Replacements in a nanobody against a Hungatella DUF4367 protein

The target was the DUF4367 domain-containing protein from Hungatella: MIANPFVDCQTMETAAEVAGFEFRTPEQVEGISEKKIQAVDQEMIQVIYSADENQILIRKAPGTRNISGDYNNYQKEETITVDERQVTLKGNDGVISLATWSANDYSYSIYVSAGMAQDSIVSLVQAIH

The starting nanobody, numbered sequentially along its chain, was: EVQLLESGGGEVQPGGSLRLSCAASGFTLSEYGMSWYRQAPGKQREWVSHITVGGSTEYAESVKGRFTISRDNAKNTLYLQMSSLRAEDTAVYYCARYDLGPNGWLLVWGQGTLVTVKP

Computed backbone of the complex, before any changes:
């Protein structure tokens, strides 16, 4: 009975107003035809890049907890350093499906449904603030 | 491992009171919205009460004024204080954690605890 908390936003500026903080993500992601921006009041911004067979979901929220919403078990887990950030990578079969990290009292996550090469997900992490 | 363990169920007379507990492990309870649900024999599971991350509470109309949801963050435990119990409150009671999935809520369930209100 509890309503869906995500509110659709036209722009990142509108999402920042709803959530109470700024979020920067890539304007475009190669191979992606749609971008959707959503916010949870005073709690989270979510950006969804999608194409027919792939979805990239990027989140920011205050705090240090895991905010990904991904409860899958993965074969591999590794923590690496990206620009002084400790980023936990999870994946199967040689690709990465999930990246999580915290910086400056914010938690971040990237979920990639089709998986992504490690170098590619590192580039995404570097573009996210 | 994420777990929710309900307790405090039992038999009670009409008009009586019980307090249900839901002990959470593997996560910090205060970081999630939490609900109580119940399922009477032969019926679908129904929502009873909710507490948000910020502490706001909501109740199903059938329990308003009789049930109080609360939490103790130091004990990582959710509670349901039930009073003025009626025969129609007989059910298995479940706590649930509200996770943010990509399209809205995903619920993580406990095992349930039985409340029987004697006719």
């Amino acid at each position: 009975m509890i309503a869906n908390p995500f509110v659709d936003c036209q722009t990142m500026e509108t999402a920042a107003e709803v959530a109470g903080f700024e979020f920067r993500t890539p304007e475009q992601v190669e191979g992606i035809s749609e971008k959707k921006i959503q916010a949870v009041d005073q709690e989270m911004i979510q950006v969804i890049y999608s194409a027919d067979e792939n979805q990239i979901l990027i989140r920011k929220a205050p705090g240090t907890r895991n905010i990904s919403g991904d409860y899958n078990n993965y074969q591999k887990e590794e923590t690496i350093t990206v620009d002084e950030r400790q980023v936990t990578l999870k994946g199967n079969d040689g690709v990465i499906s999930l990246a999580t990290w915290s910086a400056n009292d914010y938690s971040y996550s990237i979920y990639v449904s089709a998986g992504m090469a490690q170098d590619s997900i590192v580039s995404l992490v570097q573009a996210i603030h | 491992e994420v777990q929710l363990l309900e307790s405090g169920g039992g038999e009670v007379q009409p008009g009586g009171s019980l307090r249900l507990s839901c002990a959470a492990s593997g996560f910090t309870l205060s970081e999630y919205g939490m609900s109580w649900y119940r399922q009477a024999p032969g019926k679908q599971r129904e929502w009873v009460s909710h507490i948000t991350v910020g502490g706001s509470t909501e109740y199903a109309e059938s329990v308003k004024g009789r049930f109080t949801i609360s939490r103790d963050n130091a004990k990582n435990t959710l509670y349901l204080q039930m009073s003025s119990l009626r025969a129609e409150d007989t059910a298995v009671y479940y706590c649930a954690r509200y996770d943010l999935g990509p399209n809205g809520w995903l619920l993580v369930w406990g095992q349930g605890t039985l409340v029987t209100v004697k006719p």

All effects on binding described here, like the structures behind them, were predicted by a model and not measured in a laboratory.

The first step, G54L in CDR2, made predicted binding weaker. The nanobody's Gly54 had no consistent contact with the target, and with leucine there the complex could not be placed reliably, so the contacts offered no explanation. The starting design remained the template, the best design so far on which each step was built.

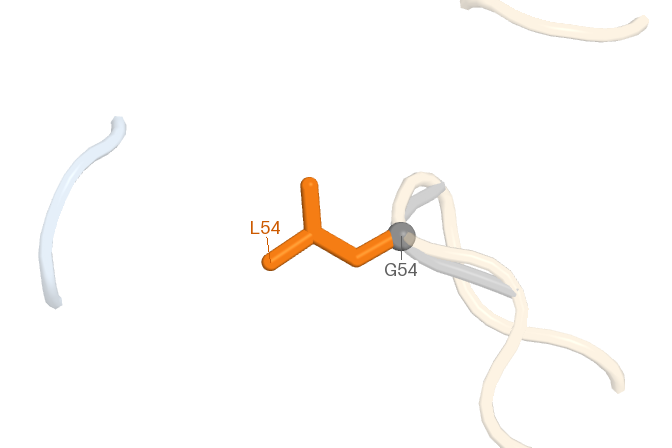
G54L overlaid on the earlier pose, with the old side chain gray and the new one orange; target residues, blue in the close-ups, are too distant to be drawn here. Throughout, dashed lines are the polar contacts of just the one model drawn; the text follows the consensus of the predictions, so the two can differ.

The second step combined S35R in CDR1 with L100F in CDR3, and predicted affinity increased. Ser35 had only grazed the target's Ile2, whereas Arg35 formed a salt bridge with its Glu43. Phe100 kept the leucine's packing against target Pro5, Phe6 and Met44 and its backbone hydrogen bond to Arg59, and the larger ring also reached Val40 in the same hydrophobic patch. The nanobody shifted, drawing Trp47 and His50 off the target's N-terminus and setting Thr52 against target Gln42 and Val53 against target Pro62. This step alone could not divide the credit, and both replacements entered the template.

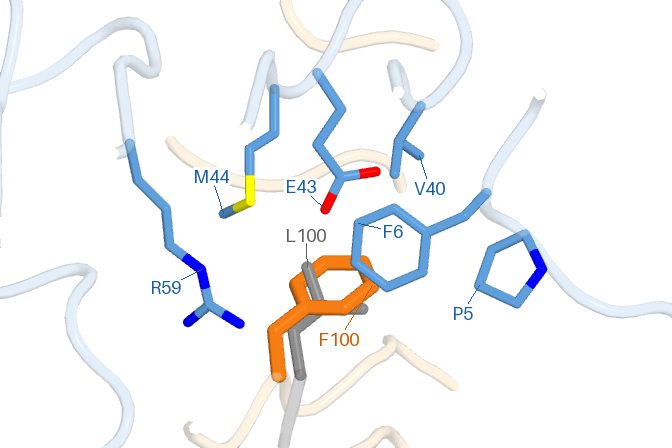
L100F with target residues Pro5, Phe6, Val40, Glu43, Met44 and Arg59.

Next, E31Q in CDR1 and T52N in CDR2 together made predicted binding much weaker. In the template, Glu31 lay against target Gly63 and Arg65, with hydrogen bonds to Thr64 and Arg65, while Thr52 both touched and hydrogen-bonded to target Gln42. The variant gave no trustworthy structure, so the loss of the negative charge, the loss of the branched threonine, or both could have been responsible. Neither replacement was kept.

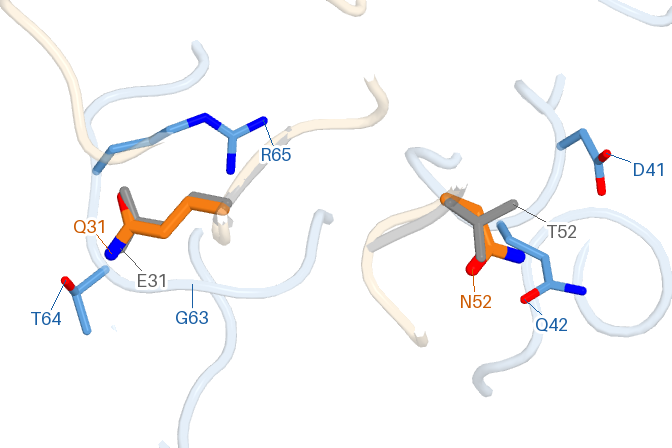
E31Q and T52N overlaid on the earlier pose, with target Asp41, Gln42, Gly63, Thr64 and Arg65.

W105I in CDR3 was inferior to the template by the score. Trp105 had covered the target's N-terminal stretch from Ile2 to Phe6 and made a hydrogen bond to Asn4, but isoleucine only brushed Pro5. New hydrogen bonds to target Asp41 and Glu43 appeared elsewhere, while the nanobody's Arg35 lost its salt bridge. A small aliphatic group probably could not span that stretch as the broad indole did, and the tryptophan stayed.

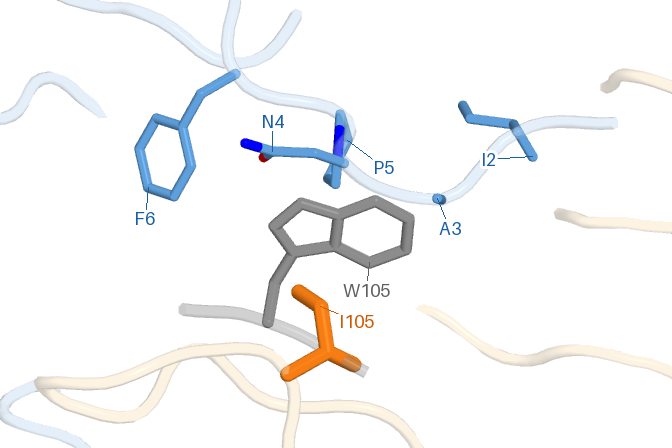
W105I beside the target segment from Ile2 to Phe6.

With Y98R, also in CDR3, predicted affinity decreased sharply. Tyr98 had rested on target Pro5 and hydrogen-bonded to the backbone of Ala3. Aromatic rings sit well against proline, and a flexible, charged side chain may have been a poor substitute, although the modelled complex was too uncertain to show what the arginine did. The template was unchanged.

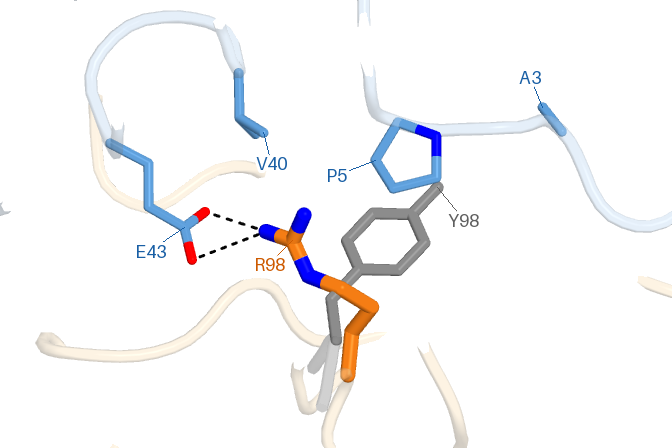
Y98R with target Ala3, Pro5, Val40 and Glu43.

The sixth step, R35S, restored the original serine and was expected to reduce affinity greatly. Serine could not replace the salt bridge to target Glu43, and the nanobody no longer found a well-defined position. Because Phe100 was still present in the binder, this reversal isolated Arg35 and showed that the template depended on it at this stage. The arginine was retained.

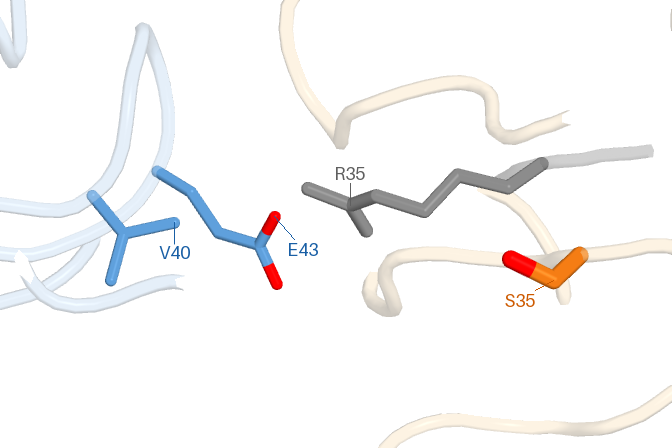
R35S with target Val40 and Glu43.

P102I in CDR3 gave stronger predicted binding. Proline had lain against target Gly69, Asp70 and Tyr111; isoleucine kept Asp70 and Tyr111, and the nanobody's nearby Asp99 gained a hydrogen bond to target Tyr71. Since the new side chain added no partners of its own, the benefit may have come from freeing the loop of proline's backbone constraint while keeping a nonpolar group against the tyrosine ring. Ile102 joined the template.

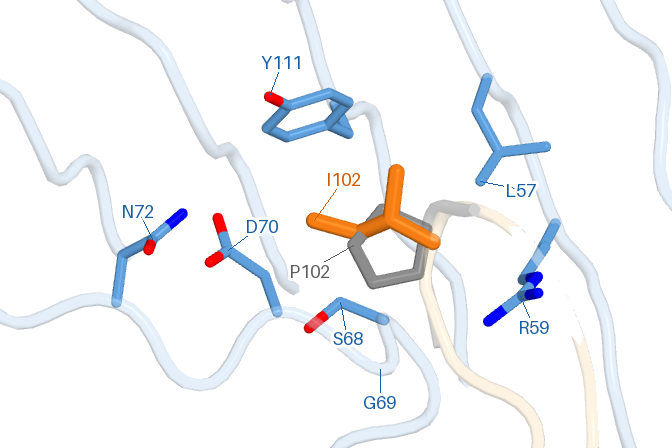
P102I among target Leu57, Arg59, Ser68, Gly69, Asp70, Asn72 and Tyr111.

Y98R was then tried on this new template, and predicted affinity decreased. This time the arginine could be placed: it stayed on target Pro5 and formed a salt bridge with Glu43, but lacked the tyrosine's hydrogen bond to Ala3. The pose moved, and although the nanobody's Glu31 gained a salt bridge to target Arg65, its Arg35 lost the one to Glu43. The binder's two arginines may have been competing for one carboxylate. Tyr98 was kept.

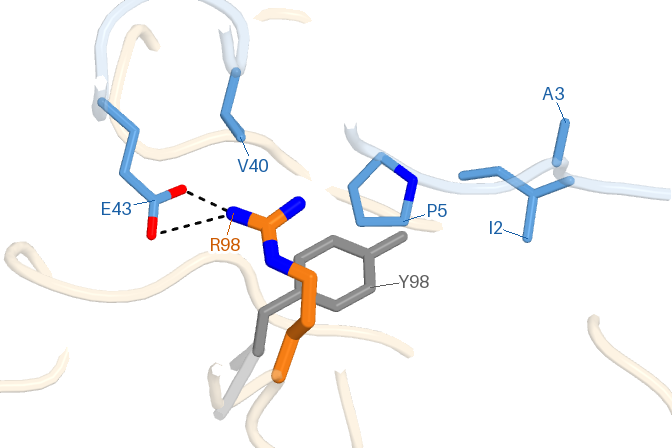
Y98R with target Ile2, Ala3, Pro5, Val40 and Glu43.

The ninth step, I102L, left predicted affinity about the same. Leucine touched target Asp70 and Tyr111 as isoleucine had, and also reached Gly69. The site seemed indifferent to where an aliphatic side chain of this size branched, and the template kept its isoleucine.

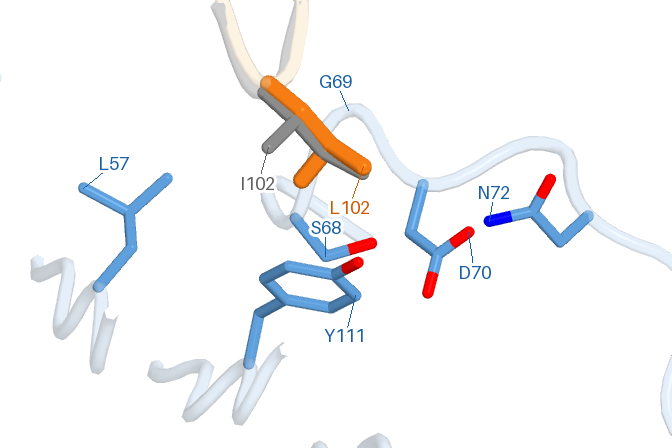
I102L among target Leu57, Ser68, Gly69, Asp70, Asn72 and Tyr111.

At the same position, I102N was far inferior by the score and was discarded. No dependable arrangement of the complex emerged to compare with the isoleucine's packing on target Asp70 and Tyr111. Asparagine is close to leucine in size, however, so the contrast suggested that nonpolar character mattered here, perhaps because an amide is costly to bury without hydrogen-bonding partners.

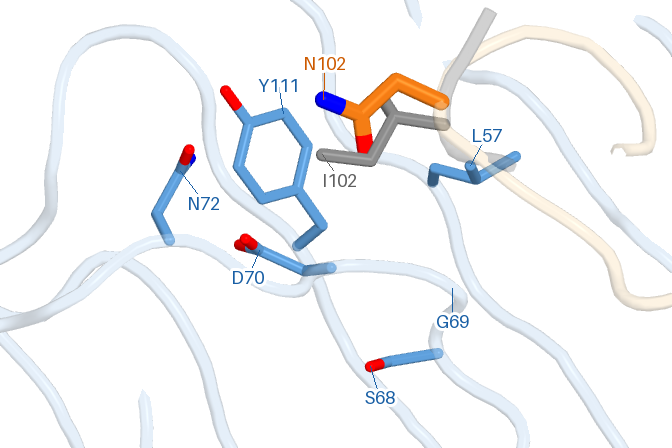
I102N among target Leu57, Ser68, Gly69, Asp70, Asn72 and Tyr111.

H50L in CDR2 was expected to enhance affinity. His50 had made only glancing contact with target Asp41, while leucine settled against Gln42, plausibly fitting the glutamine's methylene groups better than the polar imidazole could. The gain came even though the nanobody's Glu31 lost its hydrogen bond to target Thr64 and its Phe100 slipped off target Pro5, so the contacts explained it only in part. Leu50 was carried forward.

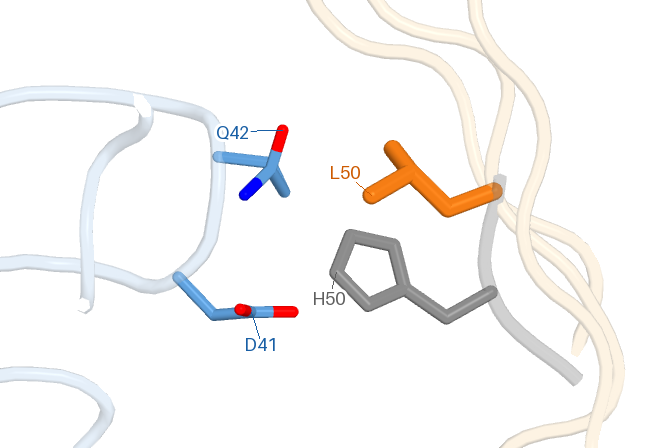
H50L with target Asp41 and Gln42.

The twelfth step paired E31Y with R35H in CDR1, and predicted binding was essentially unchanged. Tyr31 spread over target Pro62, Gly63 and Arg65, where the glutamate had engaged just Arg65. His35 made no lasting contact, so the salt bridge to target Glu43 disappeared, though the backbone of the nanobody's Gly33 picked up a hydrogen bond to that residue. A gain at one position may have offset a loss at the other, or both may have mattered little. The template stayed as it was.

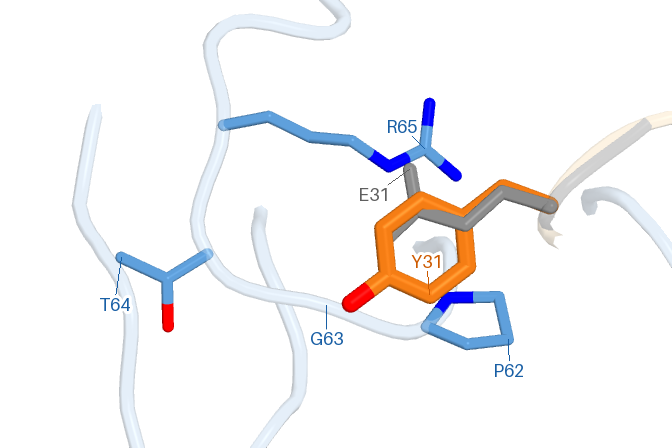
E31Y with target Pro62, Gly63, Thr64 and Arg65, the earlier binder overlaid on the new pose.

Predicted binding was weaker after Y98T. Threonine still touched target Pro5, as the tyrosine had, but the nanobody moved: its Glu31 left target Arg65, and its Arg35 traded the Glu43 salt bridge for a hydrogen bond to the backbone of target Ala3. Taken with the arginine variants, this suggested that the tyrosine ring helped set how the whole binder sat. The replacement was dropped.

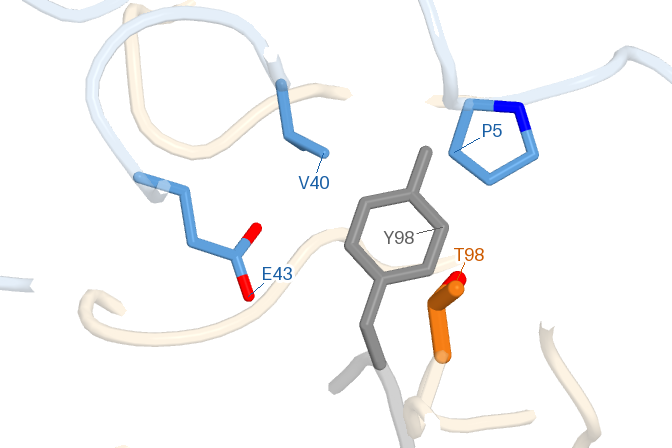
Y98T with target Pro5, Val40 and Glu43.

V53T in CDR2 decreased predicted affinity. The replacement swapped a methyl group for a hydroxyl, and with it the packing against target Pro62 for a hydrogen bond to the backbone of Gln42. A backbone hydrogen bond also appeared between the nanobody's Arg45 and target Met1. The hydroxyl's new bond probably did little more than replace one to water, which would not repay the lost hydrophobic contact. Val53 remained.

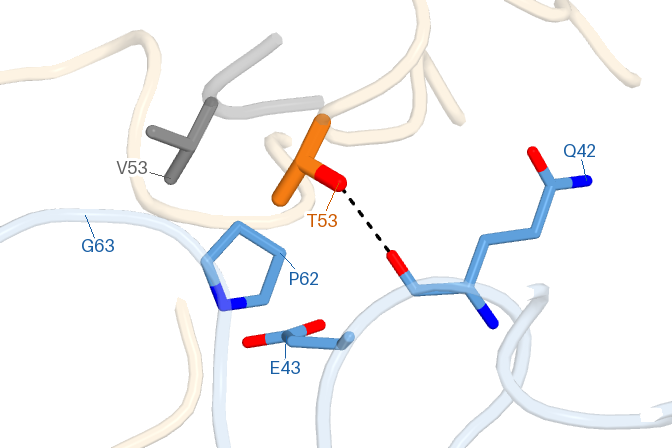
V53T with target Gln42, Glu43, Pro62 and Gly63.

Y32E in CDR1 and E58H in CDR2, made together, were inferior by the score. Both looked reasonable electrostatically. Glu32 stayed against target Arg65 and added a salt bridge to it, while His58, which only skimmed target Gln42, removed a negative charge from beside Asp41. The contacts therefore did not explain the result. Losing the tyrosine ring against the arginine was one possible cause, but neither replacement was tested alone, and neither was adopted.

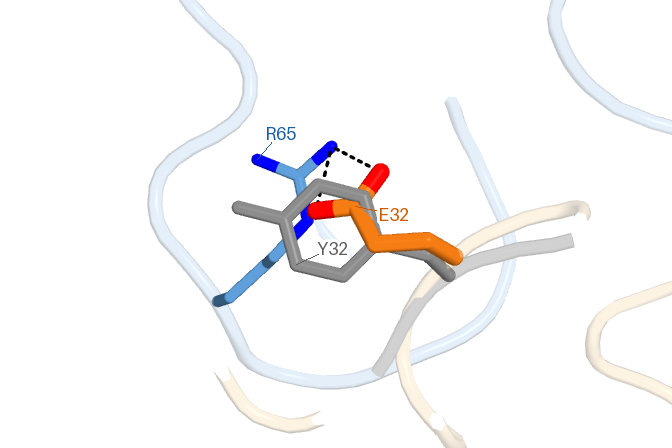
Y32E with target Arg65.

The sixteenth step repeated G54L on the current template, and predicted affinity increased. Where glycine had still made no regular contact, leucine now lay against target Gly20 and Gln42. In CDR1, Glu31 regained its contacts with target Gly63 and Thr64, and Tyr32 added a hydrogen bond to Arg65, although the nanobody's Arg35 lost its salt bridge and its Tyr37 left target Ile2. The contrast with the first step suggested that the intervening replacements had positioned CDR2 where a leucine could reach a useful surface. Leu54 was kept.

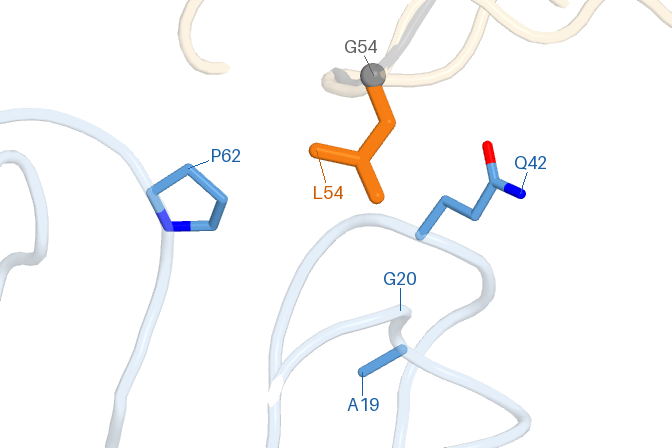
G54L with target Ala19, Gly20, Gln42 and Pro62, the earlier binder overlaid on the new pose.

The best design overall thus carried S35R, H50L, G54L, L100F and P102I. It was far superior to the start by the score, and its interface was predicted with confidence. Its sequence was: EVQLLESGGGEVQPGGSLRLSCAASGFTLSEYGMRWYRQAPGKQREWVSLITVLGSTEYAESVKGRFTISRDNAKNTLYLQMSSLRAEDTAVYYCARYDFGINGWLLVWGQGTLVTVKP

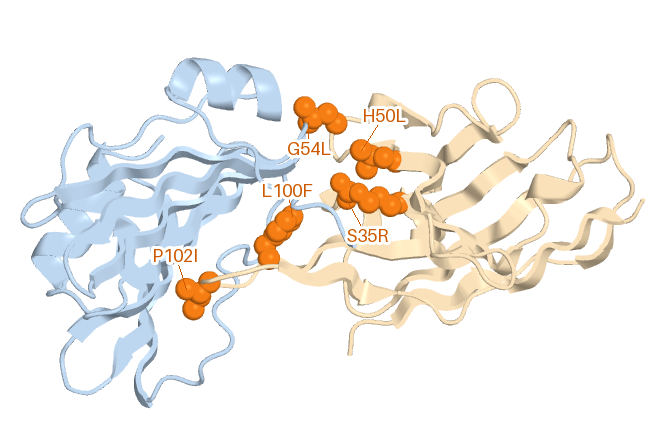
The whole final complex, with the target pale blue, the nanobody pale orange and the side chains that differ from the start as orange spheres.

Taken together, the predictions favored a binder whose CDR3 offered this target aromatic and aliphatic side chains. Trp105 and Tyr98 covered the target's N-terminal stretch, Phe100 occupied the patch formed by target Pro5, Phe6, Val40 and Met44, and isoleucine or leucine at binder position 102 suited target Tyr111. Hydrogen bonds from the loop's backbone to target Arg59 and from Asp99 to target Tyr71 accompanied this packing. In CDR2, the predictions favored nonpolar residues at 50, 53 and 54, near target Gln42, Pro62 and Gly20, with Thr52 and Ser56 hydrogen-bonding to Gln42. In CDR1, Glu31 and Tyr32 held the target loop around Arg65. The binder's Arg35 mattered greatly early on, although its salt bridge was absent from the final model.

The predictions disfavored polar side chains at binder positions 53 and 102, isoleucine in place of Trp105, and arginine or threonine in place of Tyr98, as well as the pairs E31Q with T52N and Y32E with E58H. A new salt bridge or hydrogen bond did not by itself raise predicted affinity, whereas the replacements that were kept generally preserved or extended nonpolar packing against the target.